Side-chain replacements in a nanobody against a HigA antitoxin

The target was a HigA family addiction module antitoxin from Asticcacaulis currens.

Target sequence: MERDSAPPIAIAIPGEILLEEFLKPMNIAVEALADQIGHDQCLIDGFIKGQHRLEPDVLISIDRALGLSDGYWSNVQAQHDNHMAKTRSE

Starting nanobody, numbered sequentially along the chain: QVQLVESGGGLVQPGGSLRLSCAASRSTISNYMVGWYRQAPGKERESVASHLSRDFTKYADSVKGRFTISRDNAKNTVYLQMNSLKPEDTAVYYCTTLDPELREESWGQGTQVTVSS

Co-folded model of the target and the binder:
């Protein structure tokens, strides 16, 4: 399904990026990631749904599970936080 | 944009083995996630193996214990070792990569594997 009239949203919710741009393309279930990093699936599900942030040590464990440099996911989370701060003016 | 070229497919008898290779060019893939998909005639494309990091590799249930994904970063190449091949493994096999910085998925053109007596 092709769609390119998307709004100028620079950053999706960090957990949506994890699910849609990493886990799904690599065919990795959320449960498999949770098992890999030694955390409850519910914690990861909540992050994906945007229900809470993750602590730095959990984010680093995801970095390492995906073979990324330490700080990758904290940077994604910080970029989203900055976006939300800019868009709160009404 | 990384370019992926698969090779090593062919005709093999049931119980046989093949090793598929996926040579990457135009970009180094050492920090990319890599995988193999396959598509049999009349079926949907399915994931066969995914290698996210050294300690995080997943396989489809139908190939566990028979197939092994690996990579050689010095050669910028991904492999799929396929043992104990069965007729149901007959498919076109695609190498895939995911660039984590650009969040870009890339696919090769595929290589045919036919398992038949």
């Amino acid at each position: 399904m092709e769609r390119d009239s998307a709004p100028p949203i620079a950053i999706a919710i960090p957990g949506e990026i994890l699910l849609e741009e990493f886990l799904k393309p690599m065919n990795i279930a959320v449960e498999a990631l949770a098992d890999q990093i030694g955390h409850d699936q519910c914690l990861i599900d909540g992050f994906i749904k945007g229900q809470h942030r993750l602590e730095p040590d959990v984010l680093i464990s995801i970095d390492r599970a995906l073979g990324l440099s330490d700080g990758y996911w904290s940077n994604v989370q910080a970029q989203h936080d900055n976006h939300m701060a800019k868009t709160r003016s009404e | 944009q990384v370019q992926l070229v698969e090779s090593g497919g062919g005709l093999v008898q049931p119980g046989g083995s093949l090793r598929l290779s996926c040579a990457a060019s135009r970009s180094t893939i050492s920090n990319y996630m890599v995988g193999w998909y396959r598509q049999a005639p009349g079926k949907e494309r399915e994931s066969v193996a995914s290698h996210l990091s050294r300690d995080f590799t997943k396989y489809a249930d139908s190939v566990k214990g028979r197939f092994t994904i690996s990579r050689d970063n010095a050669k910028n190449t991904v492999y799929l070792q396929m043992n104990s091949l069965k007729p149901e493994d007959t498919a076109v096999y695609y190498c895939t990569t995911l660039d984590p910085e650009l969040r870009e998925e890339s696919w090769g053109q595929g290589t045919q594997v036919t398992v038949s007596s």

All structures and effects on binding described here were computed, and none has been tested by experiment.

Carrying Thr28 to Ser and Met33 to His in CDR1, Ser53 to Ala in CDR2 and Glu105 to Phe in CDR3, the binder was predicted to attach far less firmly than the starting design. No reliable pose emerged. Met33 had rested against the target's Phe22, Met26, Leu66 and Leu68, a nonpolar patch that may suit histidine poorly. Alanine also lacked the hydroxyl that let Ser53 hydrogen-bond to the backbone of target Ala65.

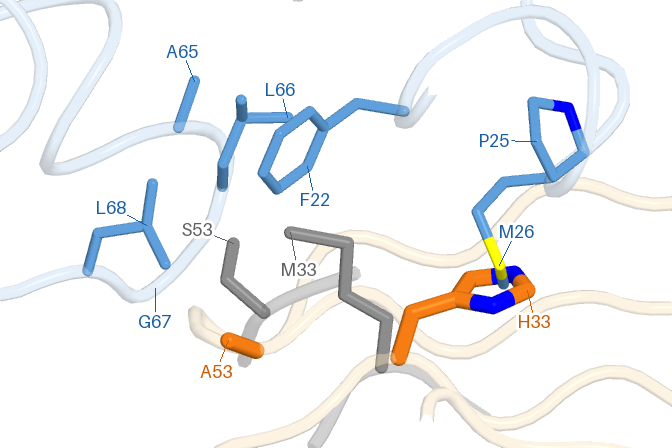
Met33 to His and Ser53 to Ala overlaid on the earlier pose, with old side chains gray, new ones orange and target residues, including Met26 and Ala65, blue. In every panel, a dashed line is a polar contact in that particular model; the text goes by what most predictions agree on, which may be fewer bonds.

The second design combined Met33 to Gln and Ser53 to Gly with Leu98 to Phe and Glu105 to Arg in CDR3. Relative to the starting design, predicted affinity was greatly lowered, and the binder could not be placed with confidence. Leu98 had shared the target's Phe22 and Met26 with Met33, so a polar amide and a rigid ring together may have spoiled that packing.

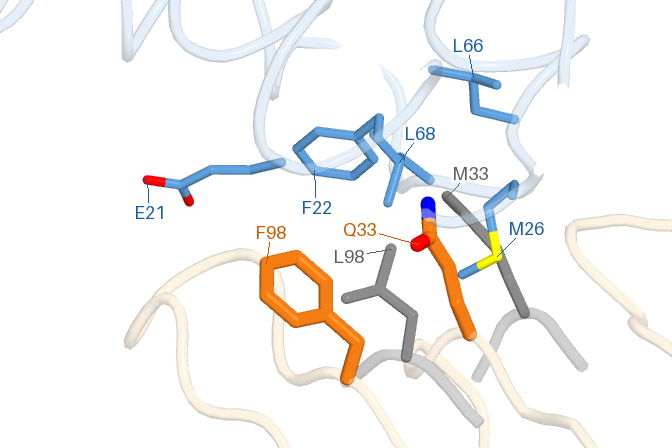
Met33 to Gln and Leu98 to Phe near target Phe22, Met26 and Leu66.

Upon replacement of Met33 with Phe, CDR2 residues Ser50 with Asp and Ser53 with Leu, and CDR3 residue Pro100 with Asp, the complex was predicted to form far less readily. Its geometry was uncertain. Ser50 had hydrogen-bonded to the backbone of target Met26, while Pro100 had lain against target Phe22 and Leu68. Burying carboxylates beside such nonpolar groups was probably costly.

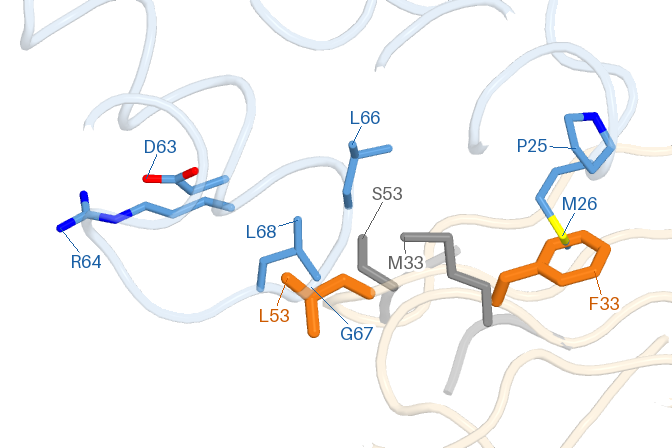
Met33 to Phe and Ser53 to Leu overlaid on the earlier pose near target Met26, Arg64 and Leu66.

Introducing Asp55 to Thr and Phe56 to Asn into CDR2 sharply decreased predicted affinity and left no dependable pose. The Phe56 ring had covered the target's Ile28, Ala32, Leu33, Gln36 and Ala65, a mostly nonpolar surface that a small amide could hardly fill. Asp55 had bonded to target Gln36 through its backbone, making the effect of its replacement harder to judge.

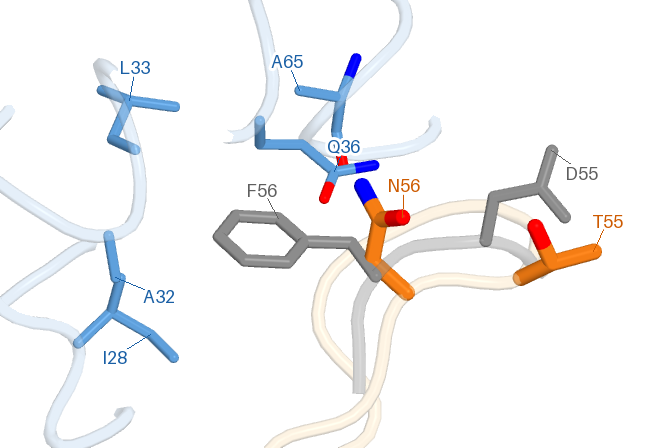
Phe56 to Asn and Asp55 to Thr overlaid on the earlier pose near target Ile28, Leu33 and Gln36.

The next design paired Asp55 to Gly with Phe56 to Tyr. The predicted verdict was a large loss. The binder adopted a different pose, in which Tyr56 hydrogen-bonded to target Glu16 and lay against it and Glu20, while Gly55 only grazed target Glu21. The added hydroxyl may have fitted the old site poorly, or glycine may have loosened the loop.

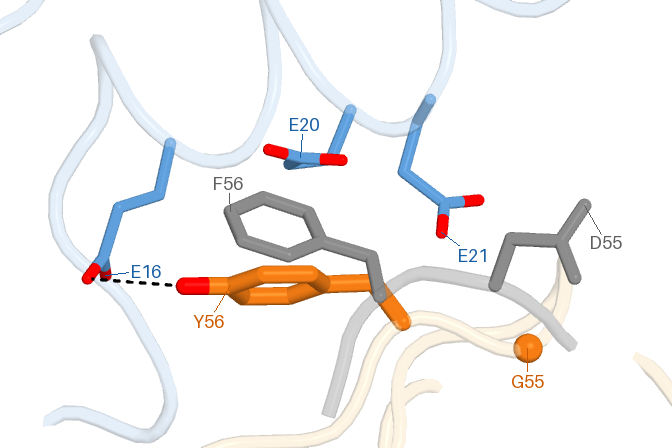
Phe56 to Tyr and Asp55 to Gly near target Glu16, Glu20 and Glu21, with the old binder overlaid on the new pose.

With Leu52 to Met in CDR2 and Glu105 to Ile in CDR3, the binder was expected to attach more firmly than the starting design. Glu105 had scarcely reached target Pro25, whereas isoleucine settled against it, as did the binder's Leu98. A hydrocarbon side chain plausibly suited that exposed ring. Met52 kept leucine's contacts with target Ile28 and Leu66 but not Met26, and the binder's Met33 lost touch with target Leu68. Neither replacement could be credited alone, and both were carried forward in the best design so far.

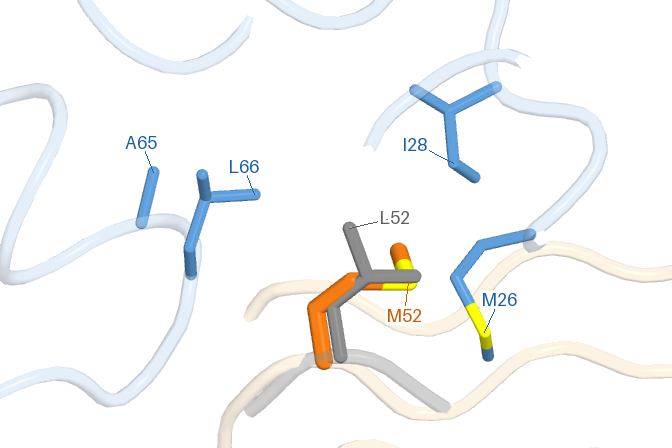
Leu52 to Met near target Met26, Ile28 and Leu66.

Gly35 to Asn in CDR1 was then combined with Ser53 to Met, Leu98 to Gln and Ile105 to Pro. Against the best design so far, modeled affinity was much lower, with no trustworthy pose. Ser53 had by now been bonding to the backbones of target Arg64 and Ala65, which methionine's side chain could not do. Glutamine probably matched Leu98's partners, target Phe22, Pro25 and Met26, poorly.

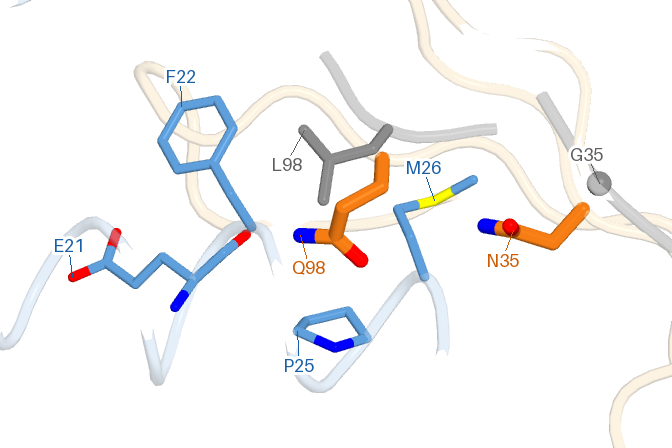
Leu98 to Gln and Gly35 to Asn overlaid on the earlier pose near target Phe22, Pro25 and Met26.

After Tyr32 to Trp and Met33 to Pro in CDR1, Thr57 to Ile in CDR2 and Leu102 to Arg in CDR3, the complex was predicted to form more readily. Pro33 touched only target Met26, giving up methionine's contacts with Phe22 and Leu66, and the other replaced positions made no steady contact before or after. The binder's framework Ser47 gained a hydrogen bond to target Asn27, while its Ser50 and Leu98 lost packing against target Met26 and Pro25, respectively. These contacts did not readily explain the gain, although proline may have stiffened the loop. All four replacements were kept in the new best design so far.

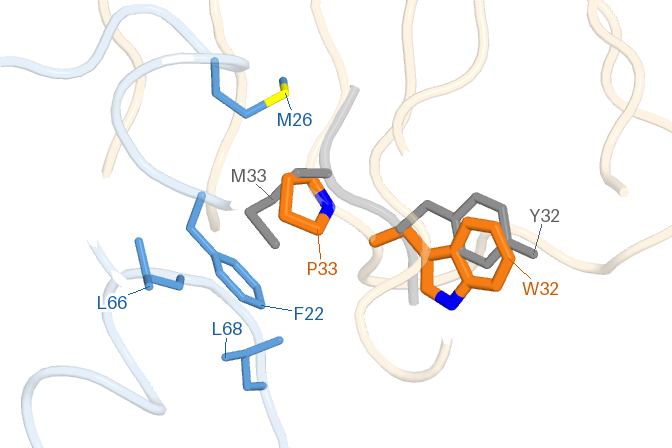
Met33 to Pro and Tyr32 to Trp, with target Phe22, Met26, Leu66 and Leu68.

Making the replacements Pro33 to Leu, Ser50 to His, Asp55 to Asn and, in CDR3, Arg103 to Asn greatly decreased computed affinity. The pose could not be established. Arg103 had stretched along the target's Ile17, Glu21 and Phe22 and hydrogen-bonded to its Tyr72. Asparagine was probably too short to do both, and histidine may have crowded the site of Ser50.

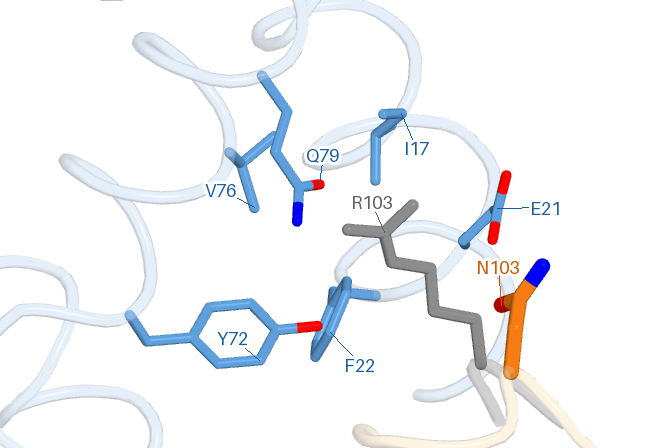
Arg103 to Asn overlaid on the earlier pose near target Ile17, Glu21, Phe22 and Tyr72.

Another design joined Ser50 to Thr, Ser53 to Thr and Phe56 to Leu with Thr96 to Ile in CDR3. The prediction was a heavy loss. Thr50 kept its backbone partner, target Met26, and both it and Ile96 packed against that residue, though the binder's Leu98 no longer did. Thr53 bonded to target Ala65 but not Arg64. Of the surface Phe56 had covered, leucine reached only target Ile28, and the binder's bonds to target Asn27 and Gln36 disappeared. These losses apparently outweighed the additions, even a salt bridge from Arg103 to target Glu21.

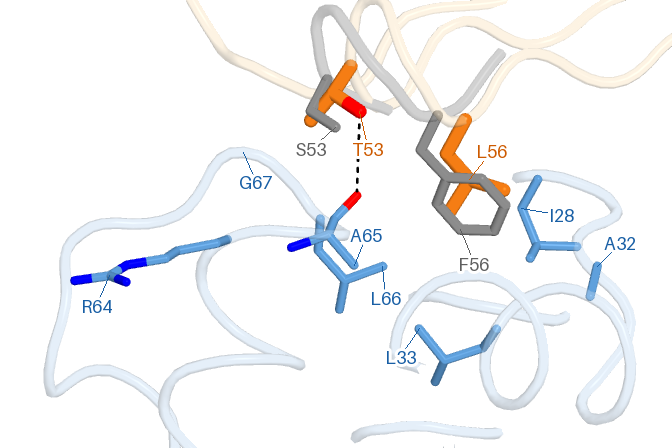
Phe56 to Leu and Ser53 to Thr near target Ile28, Leu33, Arg64 and Ala65.

Bearing Pro33 to Lys, its CDR1 neighbor Val34 to Ile, Ser53 to Lys and Arg103 to Tyr, the binder was predicted to hold on far less firmly. No convincing pose was found. Lysine at 33 would have brought charge to the target's nonpolar Met26, while tyrosine removed the positive charge beside target Glu21. Either could have contributed.

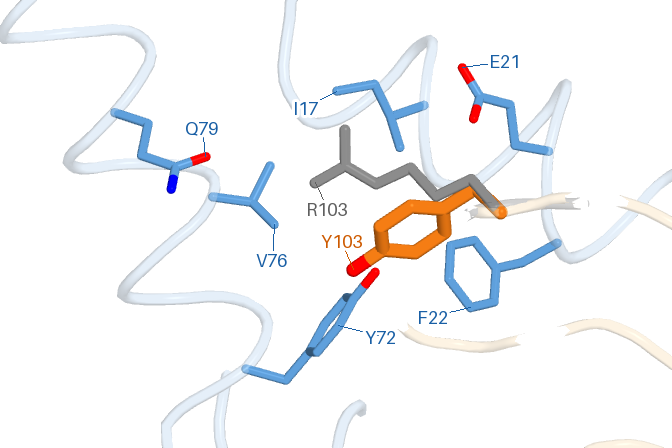
Arg103 to Tyr overlaid on the earlier pose near target Glu21, Phe22 and Tyr72.

Leu98 to Thr, Pro100 to Arg, Arg103 to Lys and Ile105 to Leu came together in CDR3. Expected affinity fell far below that of the best design so far, and the placement was unreliable. Pro100 had combined nonpolar packing with a backbone hydrogen bond to target Tyr72, an arrangement arginine may have disturbed. Lysine preserved the charge at 103, but the accompanying replacements obscured whether that sufficed.

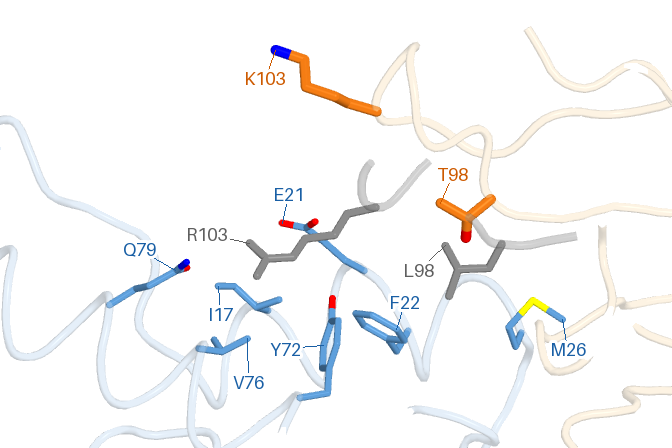
Arg103 to Lys and Leu98 to Thr overlaid on the earlier pose near target Glu21, Phe22 and Met26.

With Asn31 to Lys in CDR1, Ser53 to Glu and Lys58 to Trp in CDR2, and Pro100 to Phe, the modeled complex formed far less readily. Its arrangement remained in doubt. Asn31 had only brushed target Leu66 and Gly67, and Lys58 had leaned on target Ile28. Glutamate, normally unable to donate hydrogen bonds, was probably a poor substitute for Ser53 against the target's backbone.

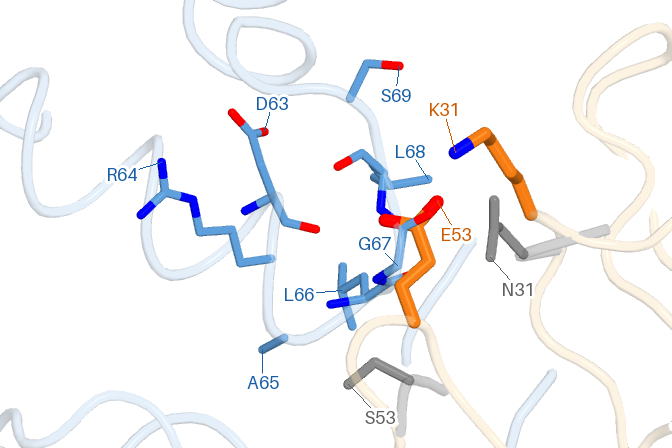
Ser53 to Glu and Asn31 to Lys overlaid on the earlier pose near target Arg64, Ala65 and Gly67.

Putting Asn31 to Ala, Val34 to Met, Gly35 to Asn and Ser50 to Phe into the binder decreased predicted affinity steeply, without yielding a credible pose. Val34 and Gly35 had lain at the fringe of target Met26, and Ser50 had bonded to its backbone. Enlarging all three may have crowded that residue, besides removing the serine hydroxyl.

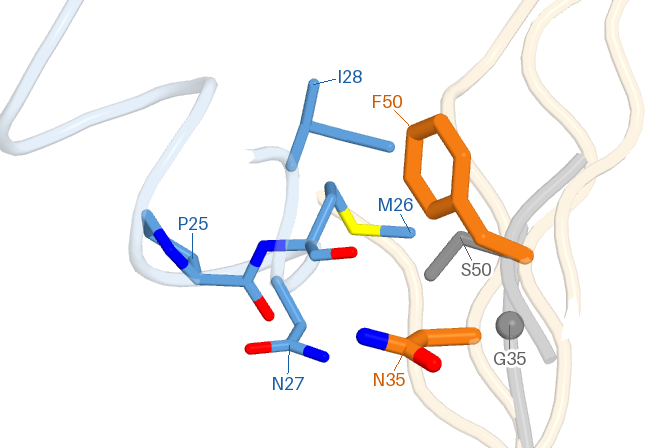
Ser50 to Phe and Gly35 to Asn overlaid on the earlier pose near target Met26 and Asn27.

Met52 to Leu, Asp55 to Thr, Leu98 to His and Arg103 to Trp were evaluated together. The computed verdict was a large loss, with no secure pose. Histidine would have put a polar ring against target Phe22 and Met26, and tryptophan probably could not follow arginine's slender path past target Glu21 to Tyr72.

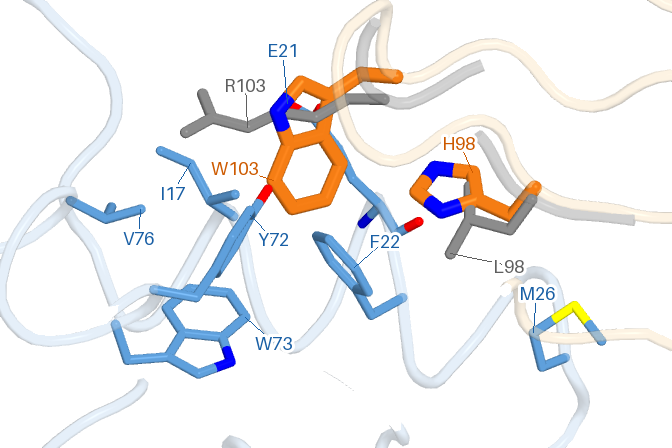
Arg103 to Trp and Leu98 to His overlaid on the earlier pose near target Glu21, Phe22 and Tyr72.

Carrying Met52 to Leu, Ile57 to Thr, Arg102 to Leu and Ile105 to Glu, all returns to starting residues, the binder was expected to attach far less firmly. Leu52 still touched target Met26, Ile28 and Leu66, but lacked the backbone-to-backbone hydrogen bond that Met52 had been making with target Gly67. Glu105 still met target Pro25, and binder positions 57 and 102 remained without steady contacts. So small a change in contacts hardly explained the drop, but Trp32 and Pro33 were evidently not enough on their own.

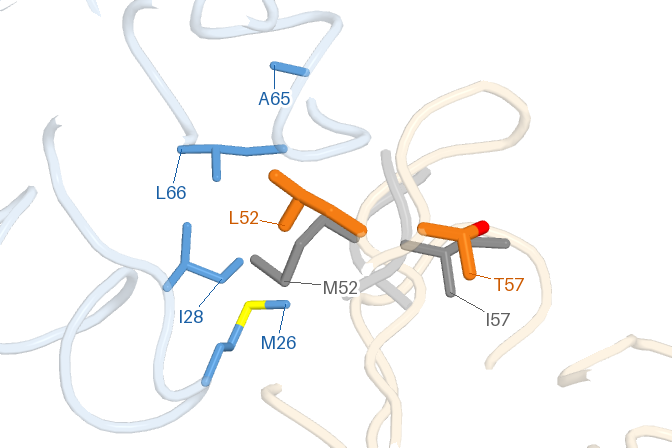
Met52 to Leu and Ile57 to Thr, with target Met26, Ile28 and Leu66.

A further design contained Ser50 to Ala, Asp55 to Ser, Phe56 to Ala and Arg103 to Pro. Relative to the best design so far, predicted affinity was greatly reduced, and no pose could be trusted. The replacements removed the hydroxyl facing target Met26, the ring covering target Ile28 and Leu33, and the long side chain reaching target Tyr72, probably leaving too little to anchor the binder.

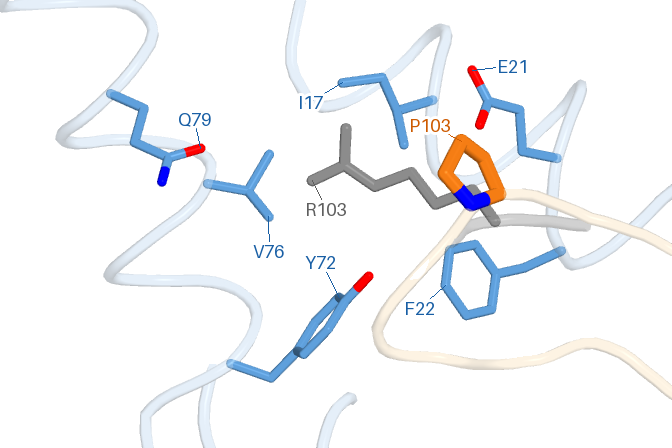
Arg103 to Pro overlaid on the earlier pose near target Ile17, Glu21, Phe22 and Tyr72.

The best design overall was the eighth, with Tyr32 to Trp, Met33 to Pro, Leu52 to Met, Thr57 to Ile, Leu102 to Arg and Glu105 to Ile. It was predicted to bind far better than the starting nanobody, through a confidently modeled interface.

Final sequence: QVQLVESGGGLVQPGGSLRLSCAASRSTISNWPVGWYRQAPGKERESVASHMSRDFIKYADSVKGRFTISRDNAKNTVYLQMNSLKPEDTAVYYCTTLDPERREISWGQGTQVTVSS

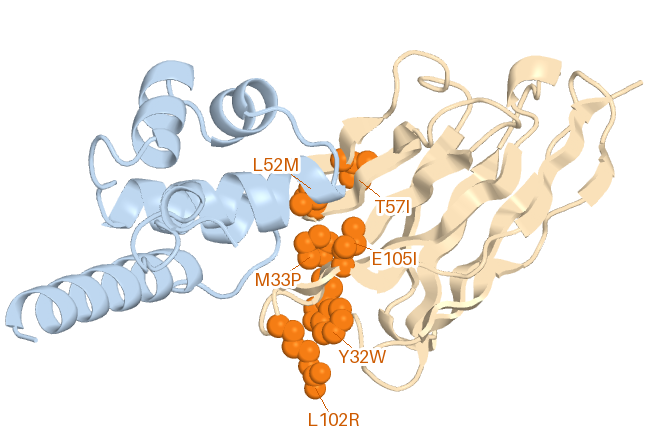
The whole final complex, with the target pale blue, the binder pale orange and side chains that differ from the start as orange spheres.

The predictions favored nonpolar cover for the target's Phe22, Pro25, Met26, Ile28 and Leu66, supplied by the binder's Pro33, Met52, Leu98, Pro100 and Ile105, with the Phe56 ring spanning the surface from target Ile28 to Ala65. They favored small hydrogen-bonding serines at binder positions 50 and 53 against the target's backbone, and a long, positive Arg103 beside target Glu21 and Tyr72. Framework Tyr37 and Ser47 added bonds to target Pro25 and Asn27, and the Asp55 backbone held target Gln36.

The predictions disfavored designs that put bulk or charge at binder positions 50 and 53, shrank Phe56 or made it more polar, replaced Arg103, or brought polar groups to positions 33, 98 and 100. Because every replacement came with others, these preferences are inferences about combinations, and no single residue's contribution was established.